# Fitting a minibinder to a bacterial Fis-like protein

The surface this binder covers is mostly helical, with a short loop at one edge, and it mixes nonpolar side chains with polar and charged ones. It belongs to a putative Fis-like DNA-binding protein from bacteria. The minibinder, 91 residues long, meets it with two helices.

Target sequence: MGLNSSSNKNNYSLKQTVELALTQYLSDLDGEIPSNLYDKVLSEIEKPLFSTIMDHCENNQSKAASCLGINRGTLRKKLKQYEINP

Starting binder sequence: GLAEVEALEREYLVLFDIMPKFLKKMGDLLKELQAEVDAREPGKAVRRDNILIKFVNQVHAGYVINAKGFKEDTLEDIEKMKAEARAAEAQ

This is the structural model for those sequences.
Amino acid sequence: MGLNSSSNKNNYSLKQTVELALTQYLSDLDGEIPSNLYDKVLSEIEKPLFSTIMDHCENNQSKAASCLGINRGTLRKKLKQYEINP
Amino acid sequence: GLAEVEALEREYLVLFDIMPKFLKKMGDLLKELQAEVDAREPGKAVRRDNILIKFVNQVHAGYVINAKGFKEDTLEDIEKMKAEARAAEAQ
């Protein structure tokens, strides 16, 4: 979006926040190779995301899957994995 | 046109309703995770978990800090777009 000259830079910094946090994470590991980073980070985001969307969709799994843009079977599997009850 | 701007507005209003609920749940789950890690004996696995929690907390804090401003700026932009679209249709 072309809001550069008059915008609050805090809103544009979300991408930069993630990049800086990731840089700090890798530095804190001090040369160790991350293991299962994708799954570990993804689960901490997906749990609250799926819970929030299920609440928004009044526990309708078909509506929630459509809202998330994922297959209904995939959503059901992840809801079970994360212990998010319908 | 105005119809496209109003469709965009509806999408953002859904986002702005959901985003604070998501951020609240994410924050609560991170606190629960931190408490679980704090109860373990110190060691390499606990150190790595604390580093991961620190990373996710930094991302979460960034979103919390910026969410209000993003919402306000976006709604201002949408109102400008609607005004421009209305003026164009009056031509």

Every structure here is computed, and every change in binding is a model's assessment of the interface rather than a measurement. Each round mutates the running best, and the mutations are kept only if the variant comes out ahead.

## The C-terminal part of the binder's helix 2

Is the G62M variant predicted to be an improvement on the starting design? No, it is a step backward. Binder G62 only grazes target T17, and with methionine there the model cannot place the binder with confidence. Glycine has no side chain, so it may allow a close approach that a long side chain obstructs.

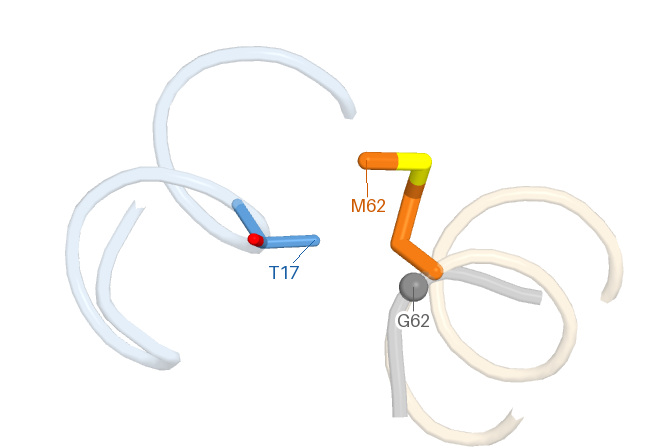
G62M beside target T17, with the old residue in gray, the new side chain in orange and the target residue in blue. These views use one predicted model apiece and draw its polar contacts as dashes; only those that persist from model to model count as bonds in the text.

Does the F70E variant gain or lose predicted affinity for the target? It loses affinity. Binder F70 has no consistent partner on the target, yet glutamate leaves the modelled complex uncertain. The contacts do not explain this result.

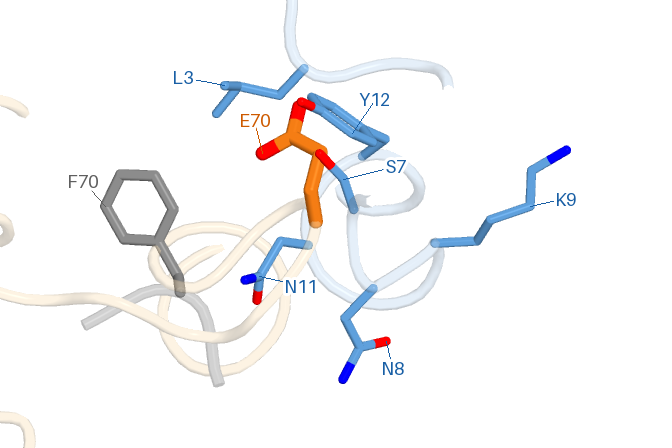
F70E laid onto the earlier design's pose, near target L3, S7, N8, K9, N11 and Y12.

What does V59E do to modelled affinity? It reduces it. Binder V59 rests against target V18, one small hydrocarbon side chain on another, whereas the glutamate variant has no reliable placement. A likely reason is the cost of taking a charged group out of water and setting it on a nonpolar surface.

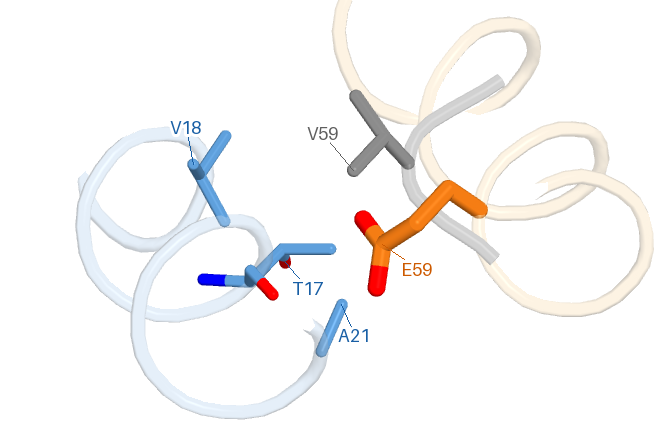
V59E laid onto the earlier design's pose, facing target T17, V18 and A21.

## The patch around target P48

Should we expect F22N/V56I to improve on the running best, which is still the starting design? No, it is predicted to fall behind. Binder F22, on helix 1, covers target P48, L49 and T52, while binder V56, on helix 2, leans on target E44. After both mutations, the model is unsure where the binder sits. Trading a broad ring for a small polar amide plausibly costs packing, but this round cannot separate the two changes.

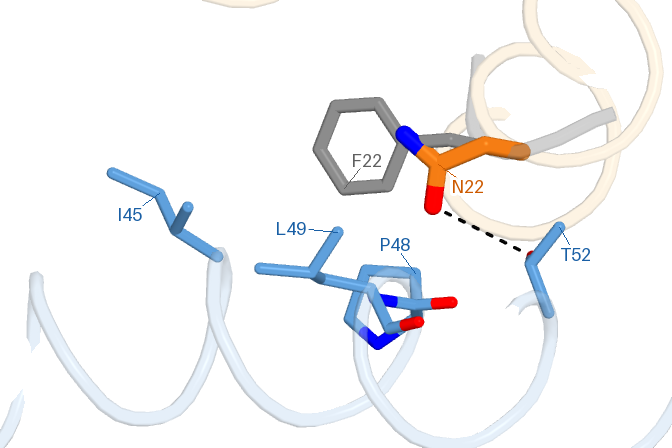
F22N among target I45, P48, L49 and T52.

Is F22W/K25A computed to gain affinity or lose it? It loses affinity. Besides altering the F22 ring, it removes a binder lysine that lies along target P48, S51 and T52, hydrogen-bonds to S51 and forms a salt bridge with D55. No dependable arrangement emerges for the variant. Tryptophan may be too bulky, the lysine's polar bonds may be missed, or both.

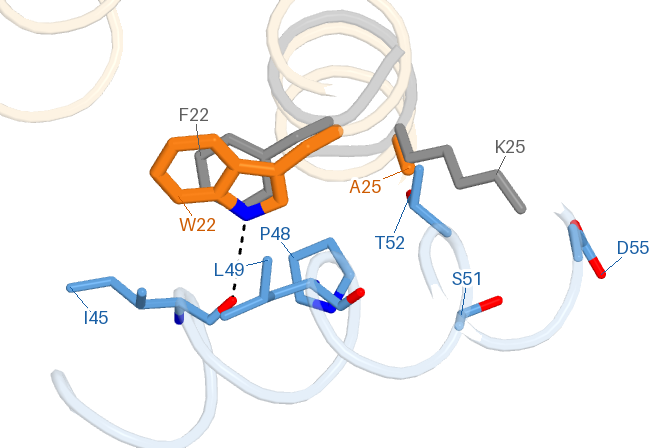
F22W/K25A with target I45, P48, L49, S51, T52 and D55.

And what does L29G do to predicted affinity? It raises it. Binder L29 packs against target K47, while the glycine makes no lasting contact. The contacts alone do not account for the gain, especially as glycine usually destabilizes a helix. Perhaps removing the leucine lets helix 1 settle more comfortably. L29G is carried forward in the new running best.

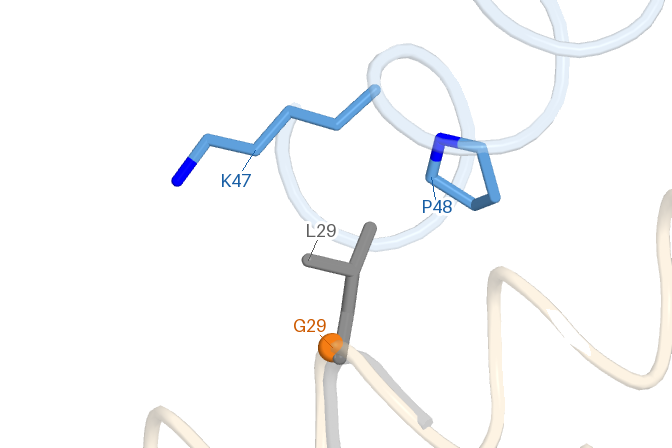
Binder mutation L29G next to target K47 and P48.

Would F22M be a predicted improvement on this design? No, it is a setback. The methionine reaches the same target residues as the phenylalanine, P48, L49 and T52, and binder V56 picks up packing against target E44. Since F22 alone changes, we can infer that its flat, rigid ring fills this patch better than a flexible chain does. Touching the same neighbors does not guarantee the same fit.

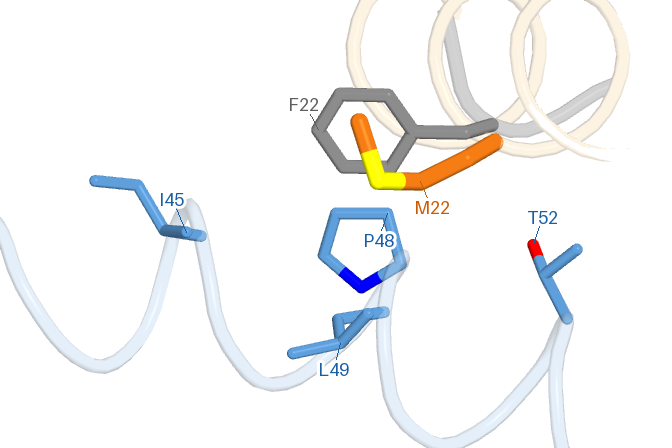
F22M against target I45, P48, L49 and T52.

## Target Y25, the loop and the following helix

Does L30N/I51R gain or lose affinity in the model? It loses a great deal. Binder L30 only brushes target E44, but binder I51 nestles against target Y25, D28 and L29. With both made polar, the binder can no longer be positioned reliably. Arginine might seem a good partner for target D28, yet it would also have to lie against a ring and a leucine. That mismatch is a possible cause, though L30N may contribute.

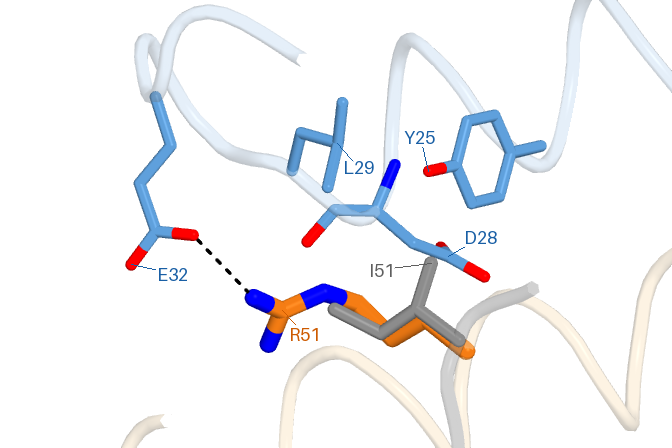
I51R near target Y25, D28, L29 and E32.

What happens to computed affinity with I51F/D73L? It drops sharply. Binder position 51 stays hydrophobic but grows, and binder D73, which hydrogen-bonds to target N10, becomes a leucine whose side chain cannot do so. The resulting complex is too uncertain for us to read new contacts. Crowding near target Y25 and the lost hydrogen bond are both candidate explanations.

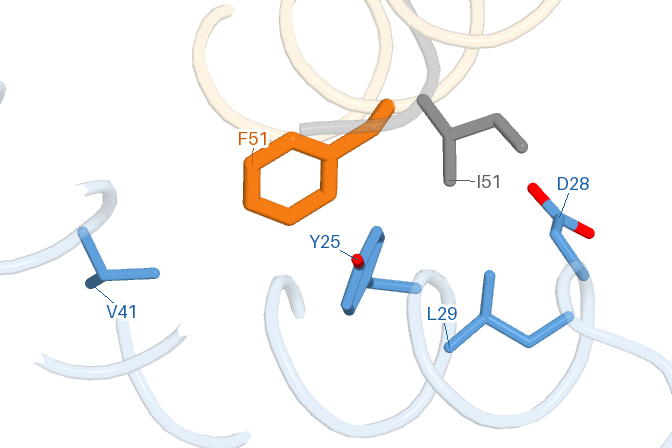
I51F near target Y25, D28, L29 and V41.

Is M26I predicted to do better than the running best? No, it takes a large step backward. Both side chains touch target P48, but with isoleucine the neighboring binder K25 loses its packing against target S51 and T52. Isoleucine branches right beside the backbone, and bulk there may nudge helix 1 out of its seat.

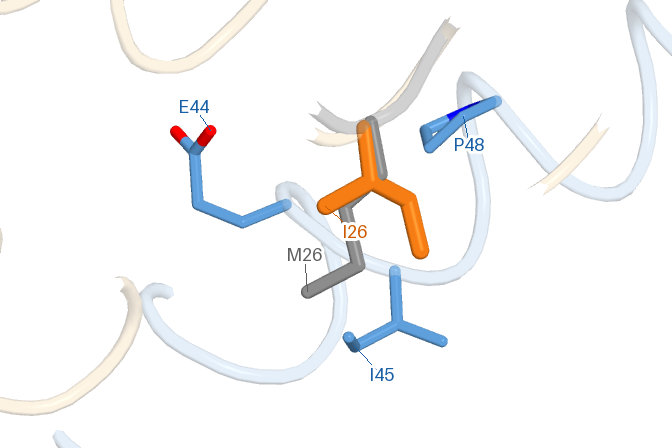
M26I beside target E44, I45 and P48.

Does the L52F/V56M variant gain or lose predicted affinity? It gains a great deal. Binder L52 touches target Y25 and K40; phenylalanine keeps both and extends to target L37, V41 and E44. Binder V56, which only skims target E44 in the running best, becomes a methionine resting on target V41. Elsewhere, binder L30 now meets target E44, while binder V59 slips off target V18.

The larger nonpolar side chains appear to fill space between the target's helices. F52 shows the wider change in contacts, but neither mutation is tested alone, so the credit belongs to the pair. Both join L29G in the running best.

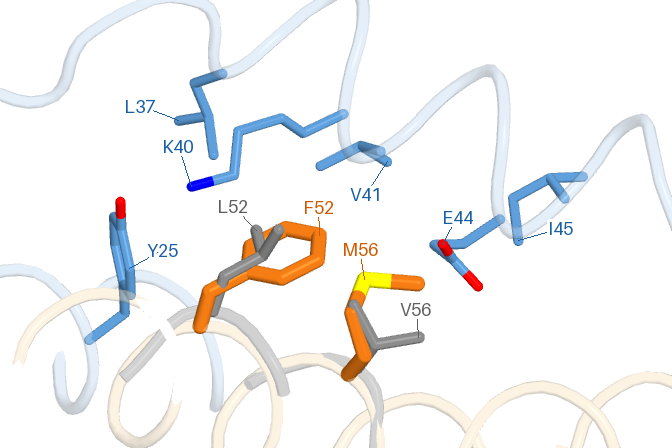
L52F/V56M with target Y25, L37, K40, V41, E44 and I45.

What does R48V/Q58V do to expected affinity? It reduces it severely. Binder R48 holds the target's loop through a salt bridge to E32 and a hydrogen bond to the backbone of I33. Binder Q58 has only glancing contact with target T17, A21 and Q24. The double mutant has no trustworthy placement. A valine side chain can make neither of the arginine's bonds, which makes R48V a natural suspect, although its effect is not isolated.

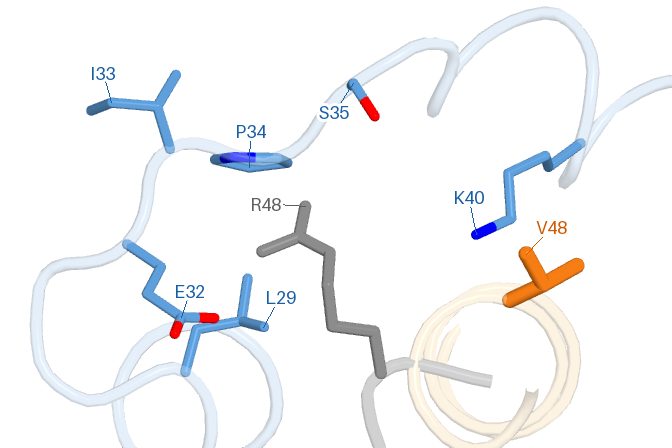
R48V laid onto the earlier design's pose, by target L29, E32, I33, P34, S35 and K40.

## Target P48 and the stretch from L14 to Y25

Is M26F a predicted improvement on the running best? No, the two are roughly equal, and M26 stays. The ring sits on target P48 as methionine does. Binder Q58 and V59 gain packing against target A21 and V18 respectively, while binder L30 parts from target E44. Set beside M26I, this suggests that position 26 is more sensitive to branching near the backbone than to overall size.

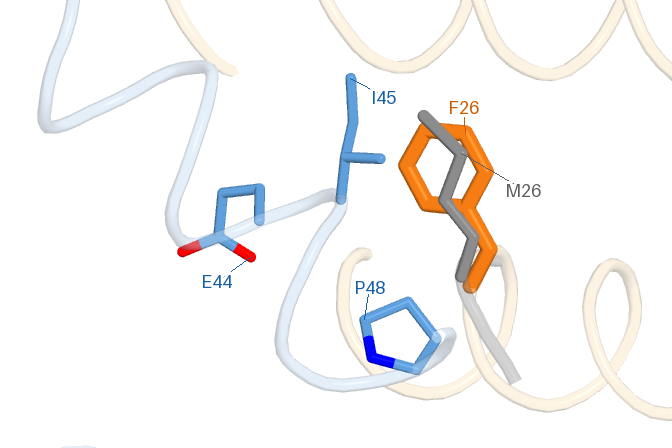
M26F beside target E44, I45 and P48.

Does Y63M gain or lose modelled affinity? It gains affinity. Both tyrosine and methionine lie against target L14, but with methionine, binder Q58 also settles on target A21 and binder V59 returns to target V18. A slimmer, more flexible side chain may let this stretch of helix 2 lie closer to the target. Y63M is carried forward.

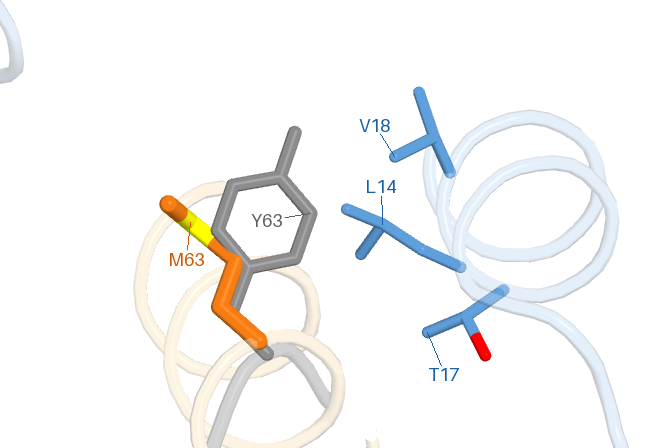
Y63M facing target L14, T17 and V18.

What does F55W do to predicted affinity? It lowers it greatly. Binder F55 sits among target A21, L22 and Y25. Tryptophan keeps these neighbors and adds target V41, and binder R48 gains packing against target E32, but binder Q58 leaves target A21. The larger ring may wedge the helices apart, so added contacts need not mean a better fit.

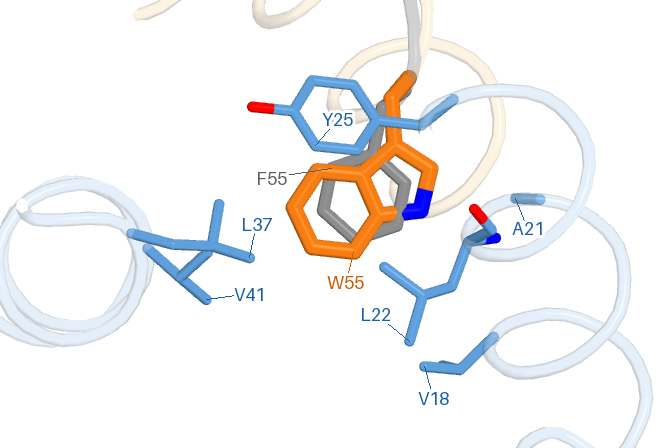
F55W among target V18, A21, L22, Y25, L37 and V41.

Would Q58L be expected to improve on the running best? No, it comes out about level, so Q58 is retained. Glutamine and leucine both rest on target A21, which suggests that this contact depends little on the glutamine's amide.

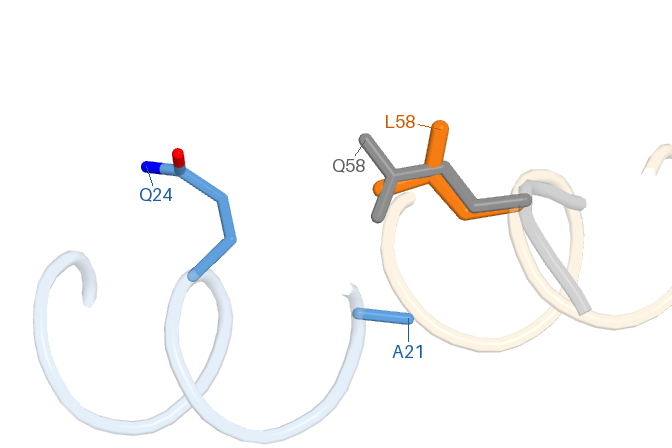
Q58L next to target A21 and Q24.

## The interface as a whole

The best design overall carries L29G/L52F/V56M/Y63M. It is predicted to bind far better than the starting design, and its interface is modelled with confidence.

Its sequence: GLAEVEALEREYLVLFDIMPKFLKKMGDGLKELQAEVDAREPGKAVRRDNIFIKFMNQVHAGMVINAKGFKEDTLEDIEKMKAEARAAEAQ

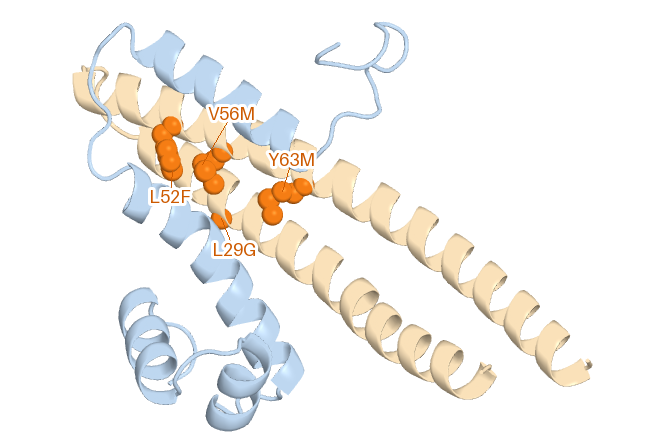
The whole final complex, with the target in pale blue, the binder in pale orange and the side chains that differ from the start as orange spheres.

So what does this target want from a binder? Along binder helix 2, the predictions favor a nonpolar ridge of well-matched sizes. I51 and F55 flank target Y25, the F52 and M56 pair reaches target V41, V59 meets target V18, and a flexible M63 lies on target L14. Positive charges border the ridge: binder R47 and R48 pair with target E32, and binder K54 with target D28, though none is tested alone.

On binder helix 1, the predictions favor phenylalanine at 22 over target P48, L49 and T52, methionine or phenylalanine at 26, and glycine over leucine at 29. Binder K25 supplies polar bonds to target S51 and D55.

The binder changes they disfavor are isoleucine at 26, methionine at 22 or 62, tryptophan at 55, and glutamate at 59 or 70. Replacing binder K25, R48 or I51 also calls for caution, although that evidence comes from paired mutations. Extra bulk is predicted to help at 52 and 56 together, and is at best tolerated elsewhere it is tried.